# Mutating a nanobody against a Pseudomonadota toxin

The target was a toxin from Pseudomonadota, or possibly one domain of it: MGKYRLSKAAEHDLIGIALFGDEHFGIEQSNRYRDQLKQRFSMLAEHPLFYPAVDHIRPGYRRSVCGVHSIFYRIDGENVEIMRILKKQDPEKQL

The starting nanobody, numbered sequentially along its chain, was: QVQLVESGGGSVQAGGSLRLSCAASGSSISDLSVGWFRQAPGKEREGVAALNASRGKIYYADSVKGRFTVSLDNAKNTVYLQMNSLKPEDTALYYCAAMRIVRSRSQRSRYSYYWGQGTQVTVSA

The two are predicted to dock like this:
Amino acid sequence: MGKYRLSKAAEHDLIGIALFGDEHFGIEQSNRYRDQLKQRFSMLAEHPLFYPAVDHIRPGYRRSVCGVHSIFYRIDGENVEIMRILKKQDPEKQL
Amino acid sequence: QVQLVESGGGSVQAGGSLRLSCAASGSSISDLSVGWFRQAPGKEREGVAALNASRGKIYYADSVKGRFTVSLDNAKNTVYLQMNSLKPEDTALYYCAAMRIVRSRSQRSRYSYYWGQGTQVTVSA
């Protein structure tokens, strides 16, 4: 079974998502949304080719849209590294 | 080297069914993670369904969930995509792809990706 890990930047992104969600939607809904993201990370580790490459944005990166965020990840052997979790509408330059 | 050959494409009316096959050679399908993908004219290739054969984990895109089913025949070294209740928007060139993890003597795992040539599915209204 493949595993995933978060980059330091993606950890920070997820913390920001948690703080925003807790404040604006309440802890229960915020937790469900974060669980949705984590379920997607596990799915990406199991099926890393499922979502398209975005080499035009950053070589070696792939993008999976989950909820209102784009999950940017790369494949590292049998494992997946989650590089960033950015709002779908955010400029790709933040990579 | 792993080779994949798709078959089973064709033309059907909306509401009909087709079964696609992805026959593998060069490796046991039970050692592979296999995905079905499709590309409609003017659109990007998208994932449809995926199977990790060794763990029995299956994922479906939301647009096909409940209508499409992935199955495995180990004896024939083949993965199937059963497509029911077909809609015109399912019209596309369908591909299978597989990932094989190759362990090295340095203990760093590597992966190899293998794609079939595709089989056309056309669904008329």

All structures and mutational effects described here were computed, not measured.

## Trial 1: Asn52Lys + Met99Ala

In the starting design, our first template, CDR2's Asn52 hydrogen-bonded to the toxin's Glu46, and CDR3's Met99 lay against its Pro48. Applied to the template, Asn52Lys + Met99Ala was predicted to disfavor binding. The nanobody shifted, leaving Lys52 only grazing Glu46 and Ala99 against the toxin's Leu49. The lysine's charge apparently did not make up for the lost hydrogen bond and methionine bulk.

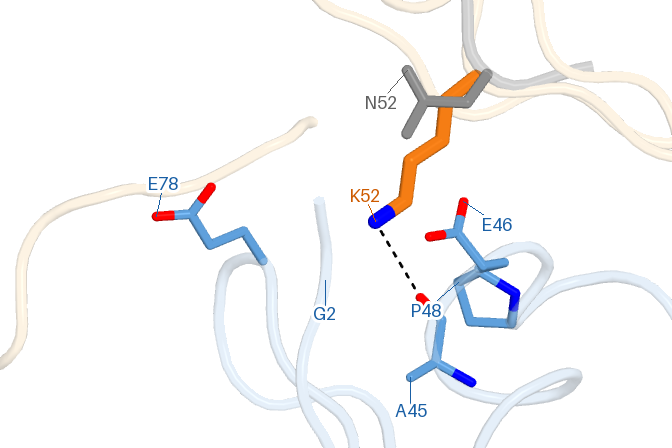
Asn52Lys near toxin Glu46 and Pro48, with the old binder laid onto the new pose, the old side chain gray, the new one orange and toxin residues blue. Throughout, dashed lines are the polar contacts of just the one model drawn; the text goes by what most predictions agree on, which may be fewer bonds.

## Trial 2: Asn52Lys + Ile101Lys

Asn52, the partner of toxin Glu46, was now changed alongside CDR3's Ile101, which had no consistent contact. The computed effect on binding was roughly neutral, so the template stayed. Lys52 rested against toxin Met1 and Glu46, Lys101 brushed Met1 and Glu78, and the nanobody's Tyr111 gained a hydrogen bond to the toxin's Gly2 backbone. Neither lysine formed a salt bridge, which may be why they added little.

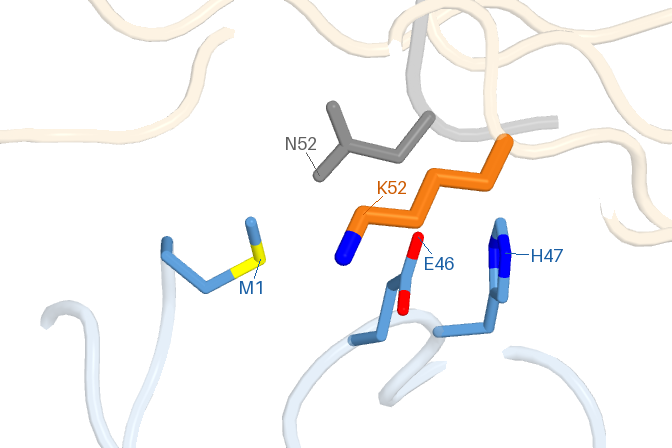
Asn52Lys beside toxin Met1, Glu46 and His47.

## Trial 3: Tyr59Pro + Tyr113Leu

Tyr59 in CDR2 covered the toxin's Met43, and Tyr113 in CDR3 its Leu49. Under these mutations, the interface was predicted to become far weaker. No reliable pose emerged. Removing both rings probably cost hydrophobic contact, and proline may also have distorted the backbone.

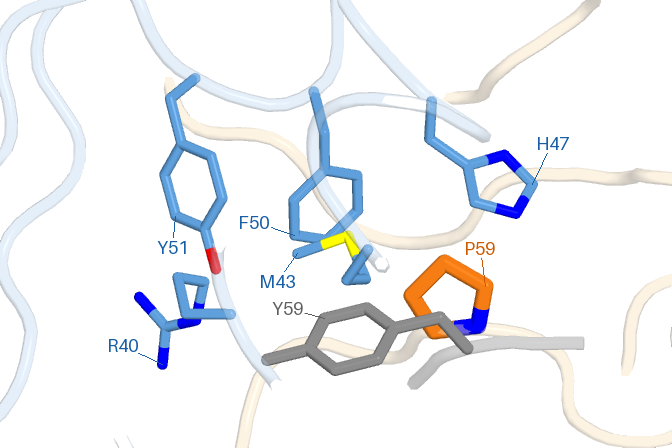
Tyr59Pro with toxin Met43, His47, Phe50 and Tyr51.

## Trial 4: Leu51Tyr + Asn52His + Ser109Ala

In CDR2, Leu51 had no regular partner and Asn52 bonded to toxin Glu46, while CDR3's Ser109 skimmed toxin Gly77 and Glu78. Compared with the template, this variant showed a loss of predicted affinity. Yet His52 hydrogen-bonded to Glu46 and the toxin's Ser42 backbone, the new tyrosine's backbone bonded to toxin His47, and further hydrogen bonds appeared elsewhere. These contacts do not explain the loss.

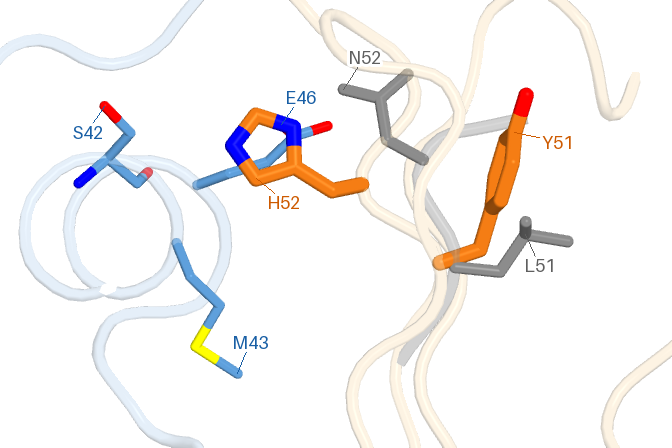
Asn52His + Leu51Tyr near toxin Ser42, Met43 and Glu46, with the old binder laid onto the new pose.

## Trial 5: Ser33Ile + Ile101Pro

Ser33 in CDR1 lightly touched toxin Glu46 and His47, and Ile101 had no lasting contact. When the pair was modeled, the complex was destabilized. Ile33 reached the toxin's Pro48 and Pro101 found no partner, while the pose moved and the nanobody's Asn52 lost its packing against Glu46. A bulkier residue 33 or a stiffer CDR3 could have caused the shift.

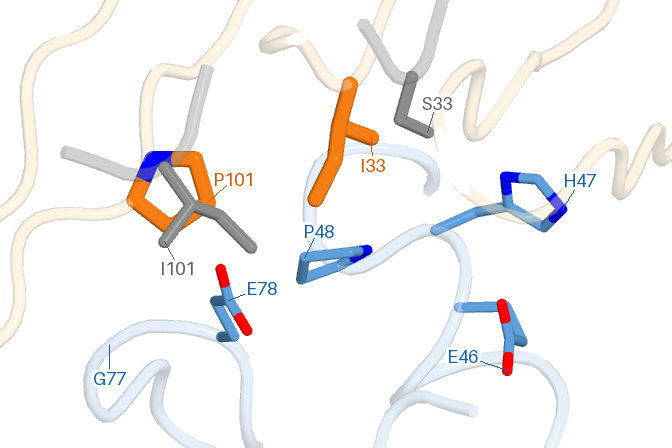
Ser33Ile + Ile101Pro near toxin Glu46, His47, Pro48 and Glu78.

## Trial 6: Leu51Asp + Tyr111Arg

Leu51 lacked a steady partner, whereas CDR3's Tyr111 lay on toxin Ile75 and Gly77. Introduced into the nanobody, these mutations improved the predicted affinity, and the variant became the template.

In a shifted pose, Arg111 lay along toxin Pro48 and Glu78 and hydrogen-bonded to the backbones of Ala45 and Glu78. Asp51 bonded through its backbone to toxin His47, and the nanobody's Ser54 bonded to toxin Glu46. Arginine's reach and hydrogen-bond donors plausibly suited these loops and helix end, though Asp51 may share the credit.

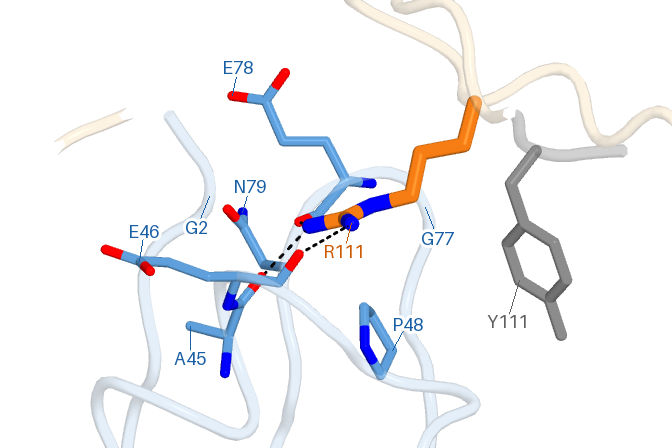
Tyr111Arg among toxin Ala45, Pro48, Gly77 and Glu78.

## Trial 7: Val34Leu + Arg111Trp

Val34 in CDR1 made no consistent contact, while Arg111 bridged the toxin backbone at Ala45 and Glu78. This pair was predicted to disfavor binding. Leu34 stayed out of the interface, and Trp111 packed against toxin Glu46, Pro48 and Glu78 without the arginine's hydrogen bonds. In this setting, packing alone seemed not to replace them.

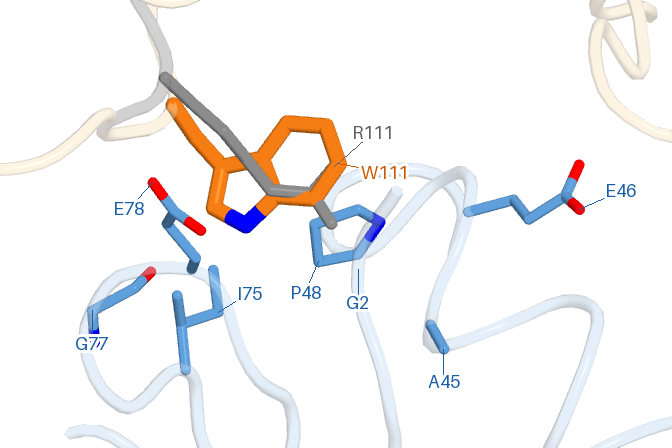
Arg111Trp near toxin Glu46, Pro48 and Glu78.

## Trial 8: Ala50His + Asp51Asn

CDR2's Ala50 sat against toxin His47 and Phe50, and Asp51's backbone bonded to His47. The computed effect on binding was strongly negative. Asn51 kept that bond, and His50 even added a hydrogen bond to His47 and contact with toxin Met43. A polar ring may be costly where a methyl group had fitted, but the contacts alone do not account for the drop.

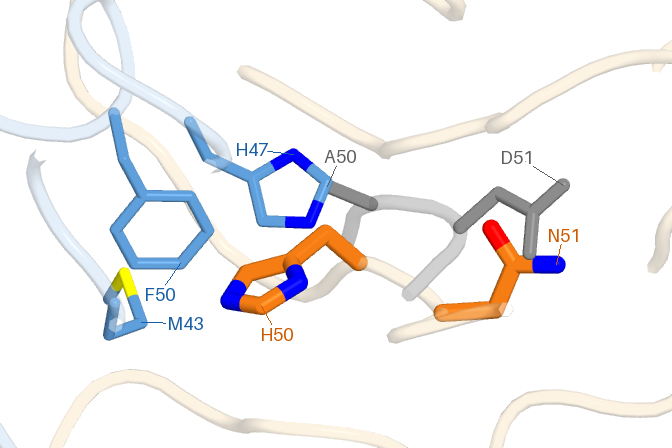
Ala50His + Asp51Asn beside toxin Met43, His47 and Phe50.

## Trial 9: Tyr59Arg + Arg111Pro

Tyr59 now packed against toxin Met43 and Phe50 and hydrogen-bonded to the toxin's Tyr51, while Arg111 held the backbone of toxin Ala45 and Glu78. With these mutations, the predicted interface became much weaker. The complex had no dependable pose. Arginine probably suited the hydrophobic patch poorly, and proline cannot donate hydrogen bonds.

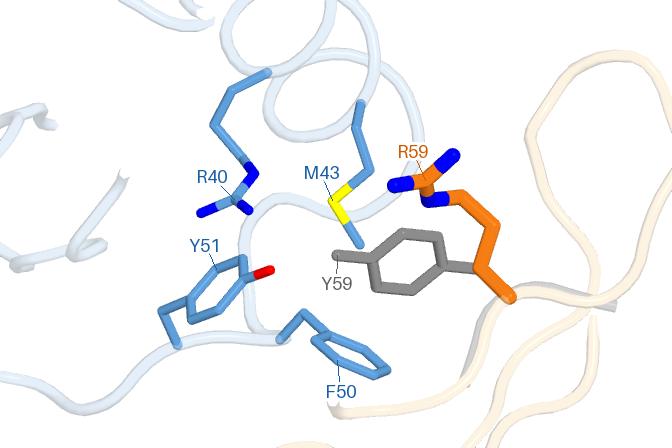
Tyr59Arg near toxin Met43, Phe50 and Tyr51, with the variant laid onto the earlier design's pose.

## Trial 10: Ser33Tyr + Asn52Ser

Ser33 and Asn52 both grazed the toxin's His47, and Asn52 also its Glu46. Relative to the template, the variant lost predicted affinity. Tyr33 reached toxin Met1 and Ser52 remained marginal, but the nanobody's Ser54 lost its hydrogen bond to Glu46, perhaps a poor exchange.

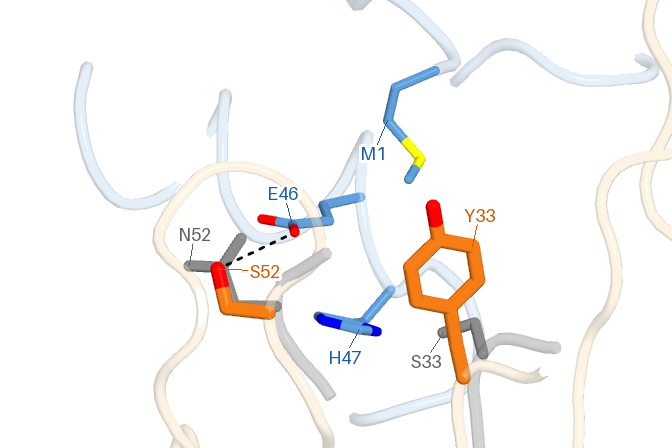
Ser33Tyr + Asn52Ser near toxin Met1, Glu46 and His47.

## Trial 11: Ser33Ile + Ser109Gln + Tyr113Phe

Ser33 and Ser109 were only just in contact with toxin His47 and Glu78, respectively, and Tyr113 rested on toxin Leu49. The modeled complex was destabilized. Ile33 remained peripheral, Gln109 made a backbone hydrogen bond to Glu78, and Phe113 covered both Pro48 and Leu49. The nanobody's Tyr59 traded toxin Phe50 and Tyr51 for His47. These mixed changes pointed to no single cause.

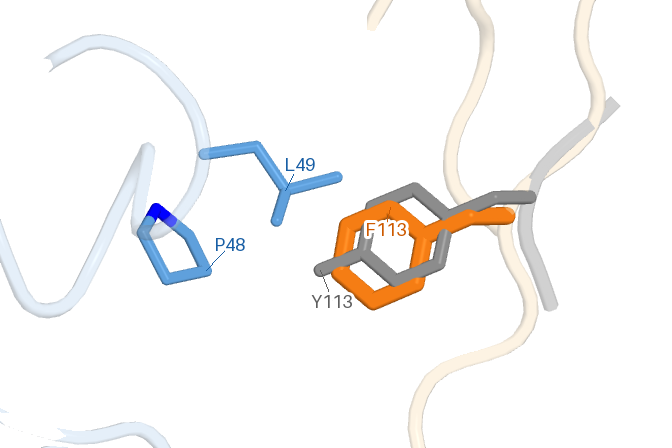
Tyr113Phe against toxin Pro48 and Leu49.

## Trial 12: Asp51Leu + Tyr113Trp

Asp51 bonded through its backbone to toxin His47, and Tyr113 lay on toxin Leu49. Together, the mutations improved the predicted affinity, and both were carried forward.

The restored Leu51 only brushed His47, while Trp113 spanned Pro48 and Leu49 and the nanobody's Ile101 gained contact with toxin Met1 and Glu78. Tyr59 switched partners as in trial 11, so that switch was not necessarily harmful. Since Phe113 had reached the same residues, any advantage of tryptophan probably lay in its broader surface, although it was never tested alone.

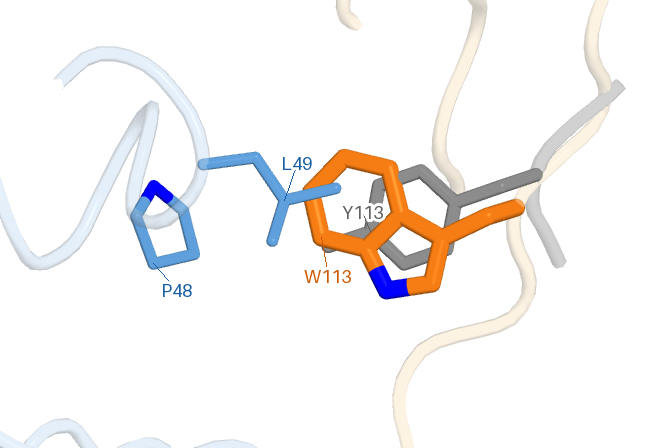
Tyr113Trp against toxin Pro48 and Leu49.

## Trial 13: Tyr59Val + Trp113Val

Tyr59 lay against toxin Met43 and His47, and Trp113 against Pro48 and Leu49. The two valines were predicted to disfavor binding severely. As in trial 3, no trustworthy pose remained, suggesting that small hydrophobic residues could not replace both rings.

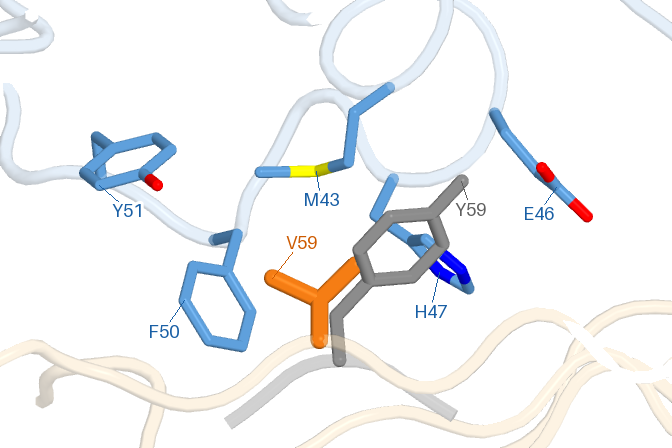
Tyr59Val near toxin Met43, His47 and Phe50.

## Trial 14: Ala50Val + Arg108Tyr

Ala50 touched toxin His47 and Phe50, and CDR3's Arg108 formed a salt bridge with toxin Asp76. The predicted effect on binding was negative. Val50 kept the alanine's partners, but Tyr108 found none, and the nanobody's Ile101, Arg103 and Ser109 lost interactions with toxin Glu78. Removing the positive charge may have loosened CDR3 from this acidic stretch.

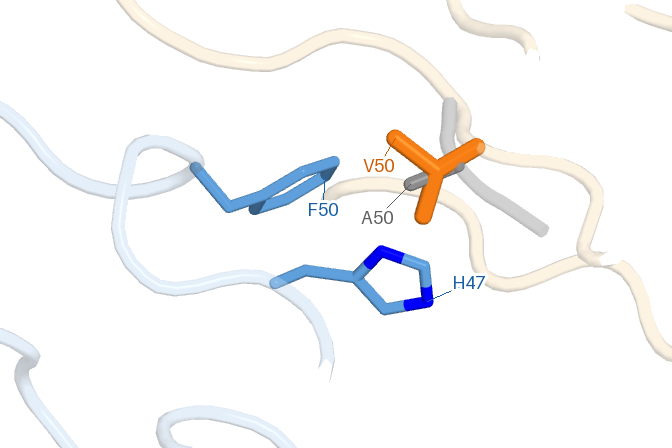
Ala50Val against toxin His47 and Phe50.

## Trial 15: Leu32Tyr + Val34Leu + Arg111Trp

Neither Leu32 nor Val34 in CDR1 engaged the toxin consistently. Arg111 lay along toxin Pro48, Gly77 and Glu78 and bonded to the backbone at Ala45, Gly77 and Glu78. Under these mutations, the predicted interface became stronger, and this variant became the template.

Trp111 packed against toxin Glu46, Pro48, Ile75 and Glu78 and, unlike in trial 7, also hydrogen-bonded to the backbone of Gly77 and Glu78. Tyr32 and Leu34 stayed out of contact. Val34Leu + Arg111Trp had been unfavorable earlier, so Tyr32 or the inherited Leu51 and Trp113 probably helped seat the ring.

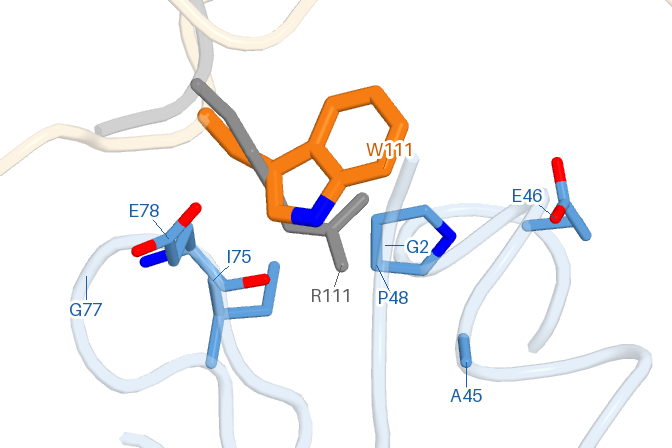
Arg111Trp among toxin Glu46, Pro48, Ile75, Gly77 and Glu78.

## Trial 16: Leu51His + Ser109Val + Arg110Thr

Leu51 grazed toxin His47, Ser109 paired backbone to backbone with toxin Glu78, and CDR3's Arg110 lay on toxin Gly77. Compared with the template, the variant showed a large loss of predicted affinity. All the new residues kept those contacts, but the nanobody's Ser33 lost a hydrogen bond to His47 and Trp111 left toxin Ile75. A new salt bridge from its Arg55 to toxin Glu46 did not compensate. The damage was probably indirect, and its size is hard to explain.

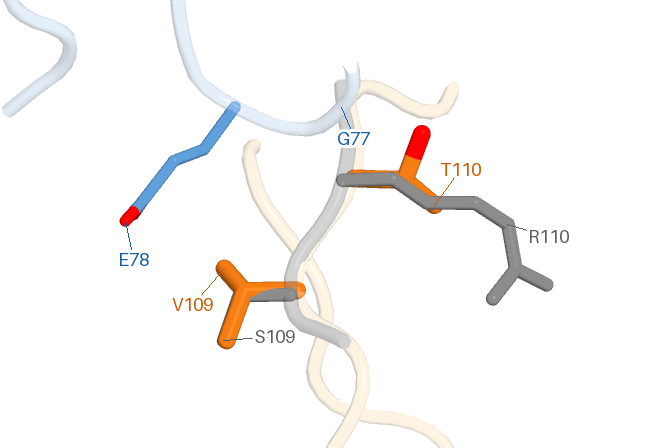
Ser109Val + Arg110Thr beside toxin Gly77 and Glu78.

## Trial 17: Ala53Gly + Ser112Lys

Neither CDR2's Ala53 nor CDR3's Ser112 had a regular toxin partner. When the pair was modeled, the complex was essentially unaffected, and the template was kept. Gly53 and Lys112 also stayed out of contact, which probably explains the tolerance.

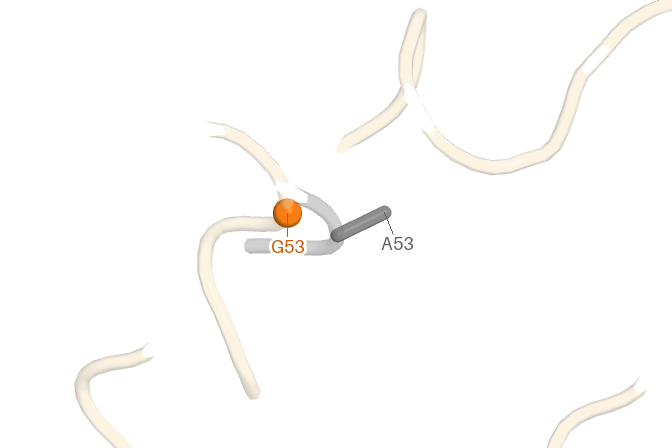
Ala53Gly, with no toxin residue close enough to be drawn.

## The final design

The best design came from trial 15 and differed from the start by Leu32Tyr + Val34Leu + Tyr111Trp + Tyr113Trp. Its interface was confidently modeled, and it was predicted to bind far better than the starting nanobody.

Its sequence was: QVQLVESGGGSVQAGGSLRLSCAASGSSISDYSLGWFRQAPGKEREGVAALNASRGKIYYADSVKGRFTVSLDNAKNTVYLQMNSLKPEDTALYYCAAMRIVRSRSQRSRWSWYWGQGTQVTVSA

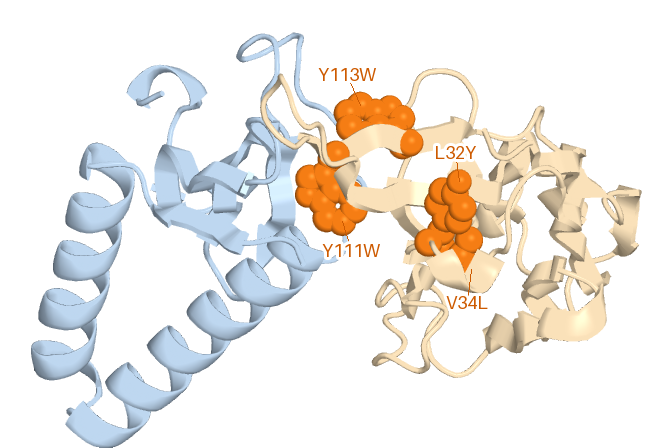
The final complex, with the toxin pale blue, the nanobody pale orange and side chains differing from the start as orange spheres.

## What this toxin wants from a binder

The predictions favored aromatic cover for the toxin's loop from His47 to Phe50 and nearby Met43 and Ile75. The nanobody's Trp111 covered Pro48 and Ile75, its Trp113 covered Leu49 and Ile75, and its Tyr59 covered Met43 and His47. Framework Phe37 and Trp115, with Met99, also gathered around toxin Leu49. Position 111 did best with a large side chain that combined packing with hydrogen bonds to the toxin backbone.

At the toxin's acidic Asp76 and Glu78, the models favored positive charge, from the nanobody's Arg108 and Arg103, with backbone pairing from Ser109 and Trp111. They also favored keeping the nanobody's Ala50 and Ser33 small beside toxin His47.

Since mutations always came in groups, the warnings are inferences. The predictions argued against removing the ring at binder position 59, enlarging 33 or 50, and stripping arginines from CDR3. Extra hydrogen bonds or salt bridges to toxin Glu46 did not by themselves signal a better design.